Researcher: The target is large ribosomal subunit protein uL22 from Acholeplasma laidlawii, and the binder is a nanobody.

Target sequence: MEAKAIGKTIRIAPRKVRLVVDLIRGKNVKEAQAILMFTPRGASPVIAKVLDSAIANATHNLNLNPENLFVKEVWANESITMKRMLPRAKGSGHLIRKRTSHITVVVAERE

Starting nanobody: QVQLVESGGGLVQPGRSLRLSCAASGYTGIIGYRAWYRQAPGKQRELVASIFSDGRTKYADSVKGRFTISRDNGKNTVYLQMNSLKPEDTAVYYCNVIVGLYWGQGTQVTVSS

Backbone model:
């Protein structure tokens, strides 16, 4: 049995998120939480929140023991990017792009 | 280095209340999972209450309706309000950060006439 949580429209570029989620893939949730606690990246707190929600879903909805859970899957997809072209004024103006991510965490019991 | 300081335990008569506190320090991120466990003499440590970053809580059946877990994010502190205490609640209470990893030293709660 497994449980999932999604952090939608996180204002962090997918490449930056992926650097951190790769550290926790396949880890027991206690190891994953420790890694996130001590990884000084902007994505770490947000990924930790999504992981916490997945653990809560497993314990509330499926009555699983959180001590037996591991990170089965974790990934980041690109979310919506808002583009805005500001008019030029005396050599100023440029394209504004803000990339966002959907972060998905799946936790499961080990066999 | 993660540090957990528990307080608020003591000896009380049945039917009375206690409030336990657990202050956490020694880490730079916020991990949302916080929990209270207890261990009575001769028994295994059991989960009493947990709270997640989104505010959801879970309680052991034996304490539902009597105990309340809460948190103060500004103080990085979690509380366990224990009402209508029974002799069966006598145990050493431990706070926990990260599922099963970091534990406090424990605080004794004794409920006796």
């Amino acid at each position: 049995m497994e449980a999932k949580a999604i952090g939608k429209t996180i204002r962090i570029a997918p490449r930056k998120v992926r650097l951190v989620v790769d550290l926790i893939r396949g880890k027991n949730v206690k190891e994953a939480q420790a890694i996130l606690m001590f990884t000084p990246r902007g994505a770490s707190p947000v990924i930790a929140k999504v992981l916490d929600s997945a653990i809560a879903n497993a314990t509330h909805n499926l009555n699983l023991n959180p001590e037996n859970l591991f990170v089965k899957e974790v990934w980041a997809n690109e979310s919506i990017t808002m583009k805005r072209m500001l008019p030029r004024a005396k050599g100023s103006g440029h394209l504004i792009r803000k990339r966002t991510s959907h972060i998905t965490v799946v936790v499961a019991e080990r066999e | 280095q993660v540090q957990l300081v528990e307080s608020g335990g003591g000896l009380v008569q049945p039917g009375r209340s206690l409030r336990l506190s657990c202050a956490a320090s020694g880490y730079t991120g916020i991990i949302g999972y916080r929990a209270w466990y207890r261990q009575a003499p001769g028994k295994q440590r059991e989960l009493v209450a947990s709270i997640f970053s989104d505010g959801r809580t879970k309680y052991a059946d034996s304490v539902k309706g009597r105990f309340t877990i809460s948190r103060d994010n500004g103080k990085n502190t979690v509380y366990l309000q224990m009402n209508s205490l029974k002799p069966e609640d006598t145990a050493v209470y431990y706070c926990n950060v990260i599922v099963g990893l970091y534990w406090g030293q424990g605080t004794q709660v004794t409920v006796s006439s």

Where is the site?

Modeller: It is mostly helical, spanning target residues from Val29 to Glu67. It offers nonpolar surface at Met37, Phe38, Ile55 and Ala56, and polar groups at Gln33, Asp52, Asn57 and His60. All structures and outcomes here are computed, with no experimental confirmation. Numbering runs sequentially along each chain, without an antibody scheme, and mutations always belong to the binder.

Researcher: What does F52W+I98F do? Phe52 in CDR2 rests on target Asp52, Ile55, Ala56 and His60, and Ile98 in CDR3 on target Lys30, Gln33, Ala34 and Met37.

Modeller: It comes out behind in the prediction. Trp52 keeps the same partners, but Phe98 reaches only target Gln33 and Met37, and binder Ile31 loses its packing. The extra bulk may displace neighbouring loops.

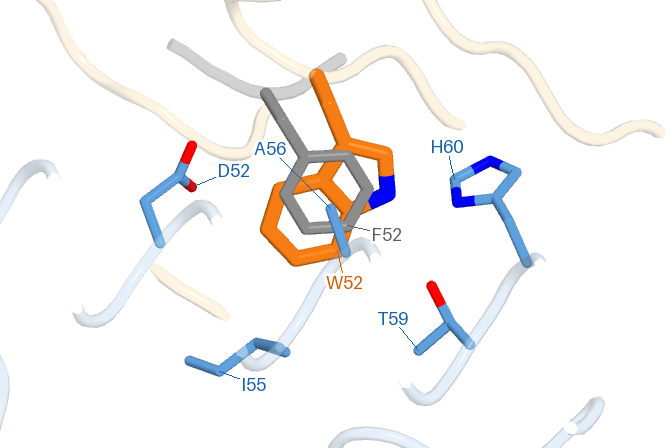
F52W beside target Asp52, Ile55, Ala56 and His60, with the old side chain gray, the new one orange and target residues blue. The close-ups each come from a single predicted structure, whose polar contacts are dashed; the text follows the consensus of the predictions, so the two can differ.

Researcher: And T28V+V97D+V99F? Thr28 in CDR1 and Val97 in CDR3 graze target Met37. Val99 sits against target Pro66 and Glu67, its backbone hydrogen-bonding to Gln33.

Modeller: The modelled interaction gets weaker. Val28 still grazes, Asp97 has no stable partner, and Phe99 meets target Ile55 and Pro66 without the backbone bond. The ring or the new charge may shift CDR3.

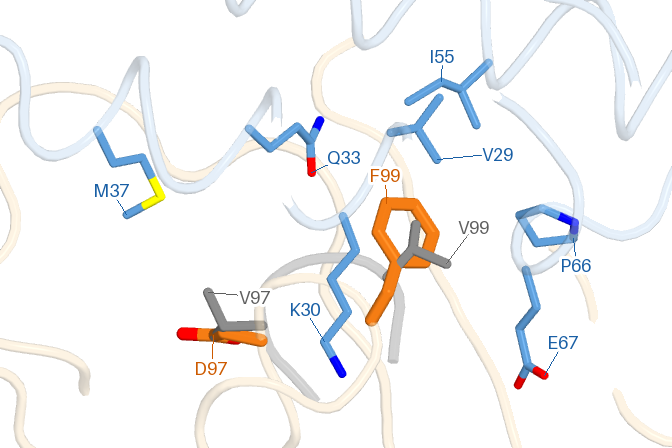
V99F and V97D near target Gln33, Met37, Ile55 and Pro66.

Researcher: Next is I31Q+G32K+R56Y. In CDR1, Ile31 touches target Gln33 and Met37, and Gly32 brushes target Asp52. Arg56 in CDR2 lies on target Ala56 and His60 and hydrogen-bonds to Asn57.

Modeller: This falls far behind in the prediction. The nanobody has no reliable placement, so contacts cannot explain why.

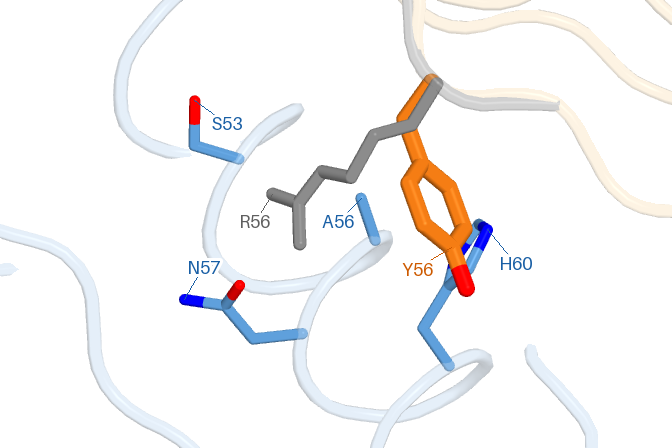
R56Y laid onto the parent's pose, near target Ala56, Asn57 and His60.

Researcher: What about T57M? Thr57 in CDR2 hydrogen-bonds to target His60 through its backbone.

Modeller: The modelled interaction stays about the same, and the starting design remains the parent. Met57 keeps that bond, which probably explains why the swap is tolerated.

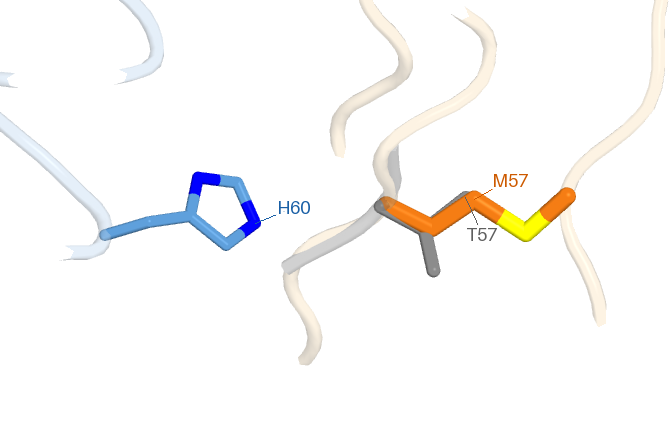
T57M beside target His60.

Researcher: F52W+S53K+I98Q changes the packing residues Phe52 and Ile98 again, plus binder Ser53, whose backbone and side chain hydrogen-bond to target Asp52. What happens?

Modeller: The prediction puts it far behind. No dependable pose emerges, and no single mutation can be blamed.

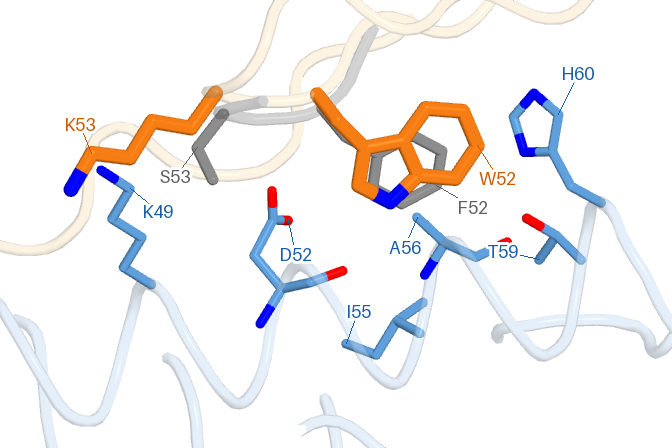
F52W and S53K laid onto the parent's pose, near target Lys49, Asp52 and His60.

Researcher: And Y27G+I98L+L101M? Tyr27 in CDR1 covers target Met37 and Phe38. In CDR3, Ile98 lies along the target's Lys30 to Met37 stretch, where Leu101 skims target Lys30 and Ala34.

Modeller: The modelled interaction gets stronger, and this becomes the parent. Gly27 makes no lasting contact, Leu98 keeps target Gln33 and Met37, and Met101 settles onto target Lys30 and Ala34. Binder Val99 adds target Val29 and Ile55, while binder Phe52 adds target Thr59. Flexible methionine may fit the helix better, though its contribution is not isolated.

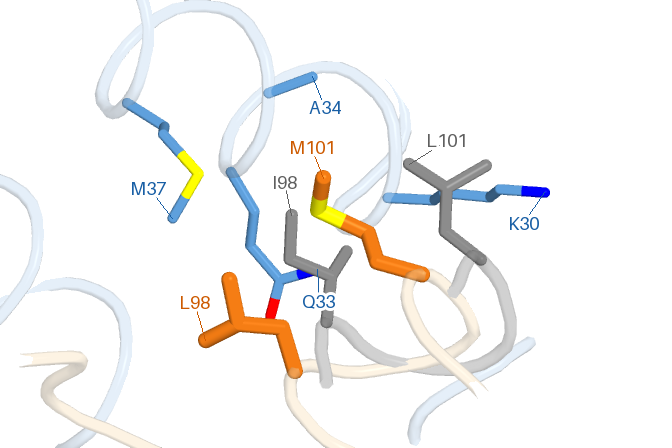
I98L and L101M against target Lys30, Gln33, Ala34 and Met37.

Researcher: How does R56S+T57N+V99R fare? Arg56 and Thr57 hydrogen-bond to target Asn57 and His60 respectively. Val99 now nestles among target Val29, Gln33, Ile55, Pro66 and Glu67.

Modeller: It lands far behind in the prediction, without a trustworthy pose. Arginine may be too large and charged for valine's largely nonpolar niche, but there are no contacts to confirm that.

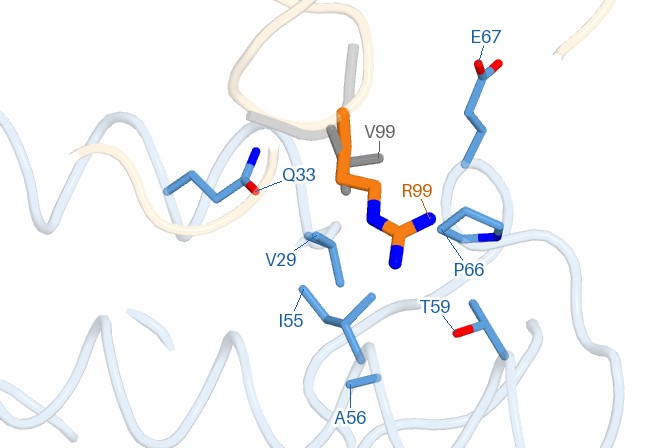
V99R laid onto the parent's pose, among target Val29, Ile55, Pro66 and Glu67.

Researcher: What about R56Y alone, replacing the arginine that spans target Ala56, Asn57 and His60?

Modeller: The modelled interaction gets much weaker. Tyr56 touches and hydrogen-bonds to target His60 but gives up Ala56 and Asn57. Arginine's long stem and polar tip seem to bridge this stretch in a way the rigid ring cannot.

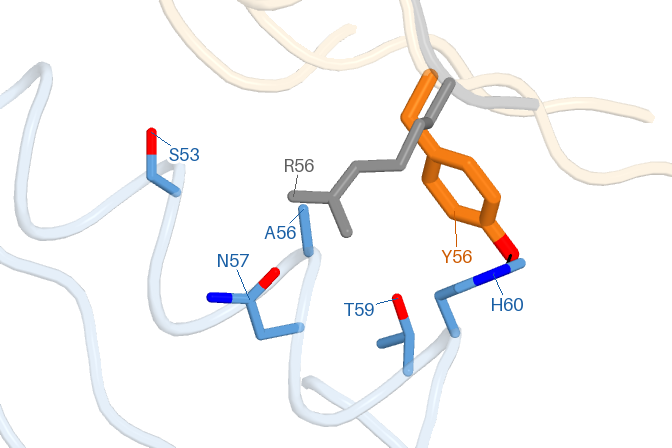
R56Y beside target Ala56, Asn57 and His60.

Researcher: And F52I+V99F? Phe52 lies along the target helix from Asp52 to His60, and Val99 fills the niche by target Ile55 and Pro66.

Modeller: That pair comes out far behind in the prediction, with its placement uncertain. Both positions stay hydrophobic, so shape may matter, although contacts offer no explanation.

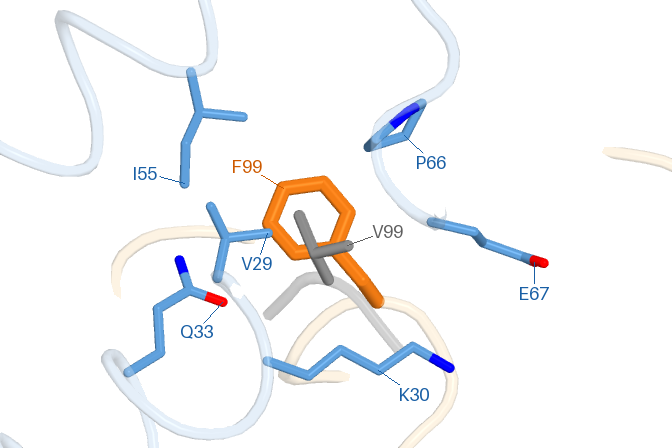
V99F near target Val29, Gln33, Ile55 and Pro66.

Researcher: What does L98P+V99I do? Leu98 touches target Gln33 and Met37, and Val99 bonds to that glutamine from its niche.

Modeller: It weakens the modelled interaction. Pro98 keeps leucine's partners, and Ile99 retains target Ile55, Pro66 and Glu67. However, backbone bonds vanish from binder position 99 to target Gln33 and from binder Gly100 to target Lys30, suggesting a distorted loop.

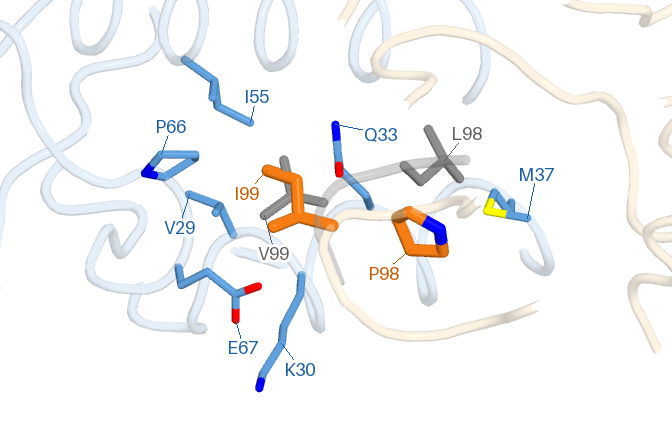
V99I and L98P near target Lys30, Gln33, Met37 and Ile55.

Researcher: And G27P+L98G? Gly27 has no regular partner, while Leu98 rests on target Gln33 and Met37.

Modeller: This trial comes out ahead in the prediction and becomes the parent. Pro27 meets target Met37, and Gly98 only brushes target Gln33. Binder Ile30 gains target Leu36, Pro45 and Ala48, though binder Tyr33 loses its backbone bond to target Asp52. A stiffer CDR1, or room freed at 98, may let Ile30 reach that nonpolar patch.

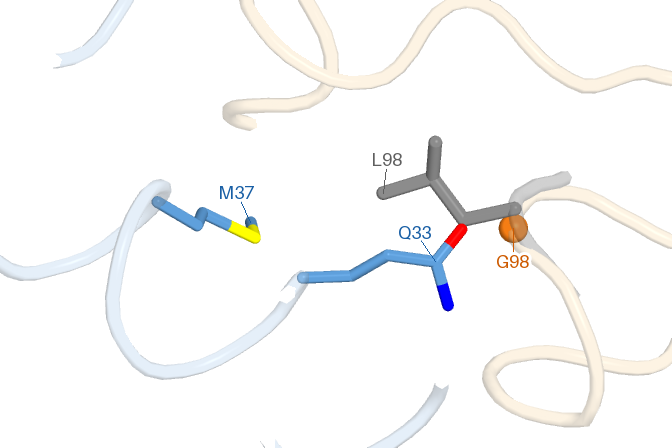
L98G beside target Gln33 and Met37.

Researcher: Next is I30N+Y33N+R56Q. Ile30 covers that patch and target Met37, and Tyr33 skims target Gln33, Asp52 and Pro66. Arg56 holds target Ala56 and Asn57.

Modeller: The modelled interaction becomes far weaker. Asn30 stays on target Pro45 and Ala48 and bonds to Leu36's backbone. Asn33 bonds to target Asp52, and Gln56 touches only target His60. The new hydrogen bonds apparently cannot replace the lost packing and arginine's contacts.

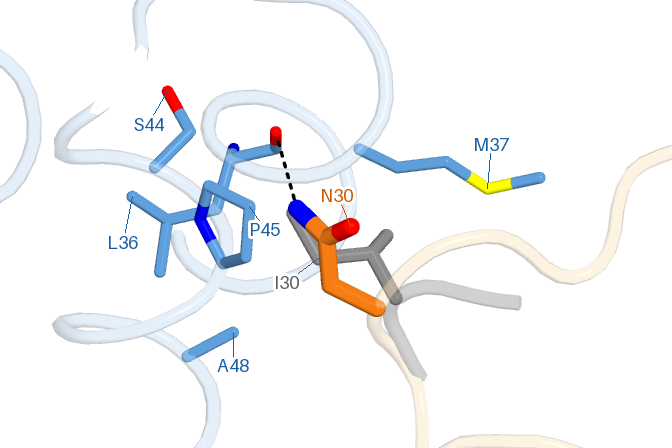
I30N against target Leu36, Met37, Pro45 and Ala48.

Researcher: What about Y33Q+F52D+Y102K? Tyr33 has those light contacts, Phe52 covers target Asp52, Ile55, Ala56 and Thr59, and Tyr102 in CDR3 touches target Met37.

Modeller: In the prediction it drops far behind, with no settled pose to interpret. Placing an aspartate near target Asp52 could plausibly cause repulsion.

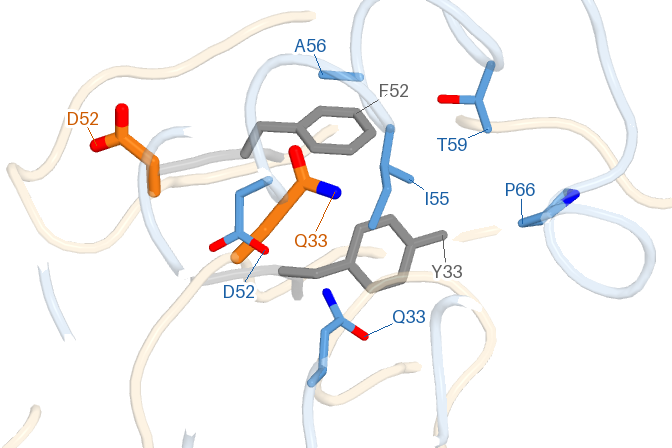
F52D and Y33Q near target Gln33, Asp52, Ile55 and Ala56.

Researcher: And G32E+F52A+M101F? Gly32 grazes target Asp52, Phe52 covers that same helix, and Met101 lies on target Gln33 and Ala34.

Modeller: A much weaker modelled interaction results. Glu32 finds no stable partner, Ala52 scarcely reaches target Asp52 and Ala56, and Phe101 contacts target Lys30, Ala34 and Met37. Losing the broad ring at 52 is a likely cost.

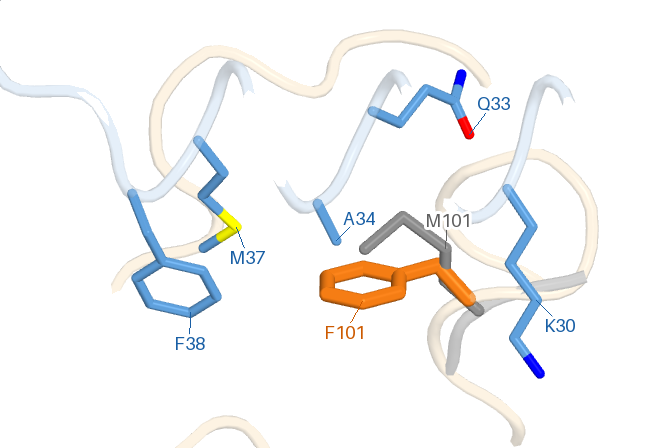
M101F against target Lys30, Ala34 and Met37.

Researcher: What does S53H do to the binder serine that hydrogen-bonds to target Asp52?

Modeller: The design comes out ahead in the prediction and is the new parent. His53 keeps the backbone bond and trades the side-chain bond for packing against target Lys49. Binder Tyr33 regains its bond to target Asp52, and binder Pro27 adds target Phe38. The ring probably offers lysine's aliphatic stem more surface than serine does.

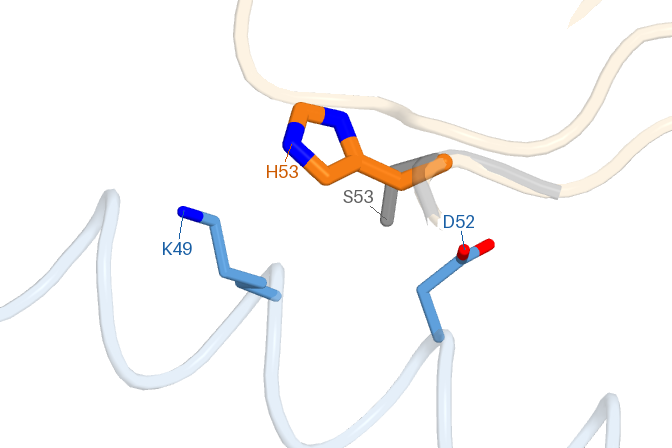
S53H beside target Lys49 and Asp52.

Researcher: And H53S+T57I+M101I? His53 leans on target Lys49, Thr57 bonds to target His60, and Met101 now spans target Lys30, Gln33, Ala34 and Met37.

Modeller: The modelled interaction gets far weaker. The serine again bonds to target Asp52 but misses Lys49, Ile57 loses the backbone bond, and Ile101 keeps only target Gln33. Undoing S53H probably contributes, and branched isoleucine may lack methionine's reach at 101.

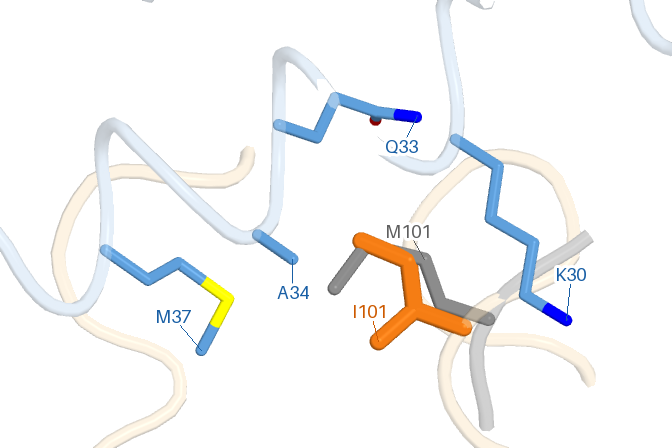
M101I near target Lys30, Gln33, Ala34 and Met37.

Researcher: How about G32R+R56K? Gly32 lightly touches target Asp52, and Arg56 engages target Ala56, Asn57 and His60.

Modeller: The prediction places it behind the parent. Arg32 has no consistent contact, and Lys56 merely brushes target Asn57. Binder Pro27 loses its packing, although binder Arg45 gains a salt bridge to target Glu67. Positive charge alone seems insufficient at 56.

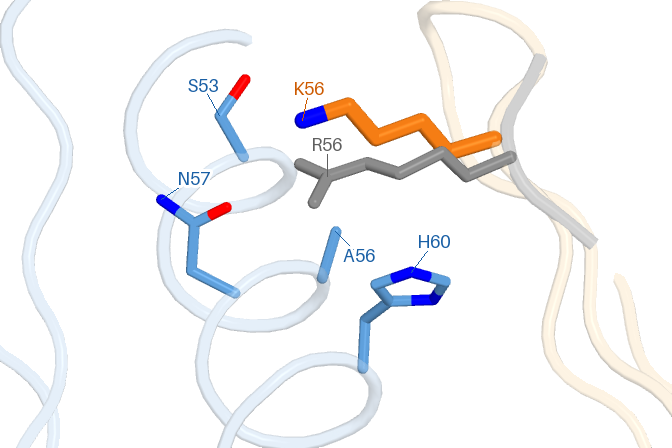
R56K beside target Ala56, Asn57 and His60.

Researcher: Which design is best overall?

Modeller: The one carrying Y27P+S53H+I98G+L101M, which comes out far ahead of the start in the prediction, with a confidently modelled interface.

Final sequence: QVQLVESGGGLVQPGRSLRLSCAASGPTGIIGYRAWYRQAPGKQRELVASIFHDGRTKYADSVKGRFTISRDNGKNTVYLQMNSLKPEDTAVYYCNVGVGMYWGQGTQVTVSS

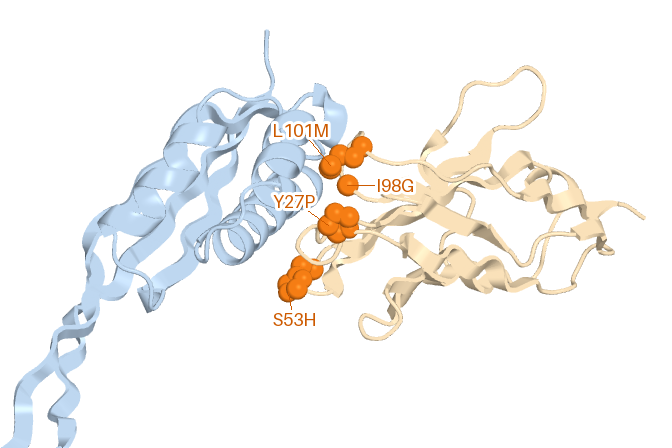
The final complex, with the target pale blue, the binder pale orange and side chains differing from the start as orange spheres.

Researcher: So what does this target want from a binder?

Modeller: In CDR2, the predictions favor Phe52's ring on the target helix around Ile55, His53 against target Lys49, and Arg56 bridging target Ala56, Asn57 and His60. Binder backbone bonds to target Gln33, Asp52 and His60 support the packing.

In CDR1 and CDR3, they favor well-fitted nonpolar residues: Pro27 on target Met37 and Phe38, Ile30 on the target's Leu36 patch, compact Val99 by target Ile55 and Pro66, and flexible Met101 across target Ala34. Position 98 can do without a side chain.

They disfavor replacing binder Arg56, resizing Phe52, enlarging Val99 or putting a charge at Gly32. Apart from R56Y, those warnings rest on combined mutations, so each is less certain.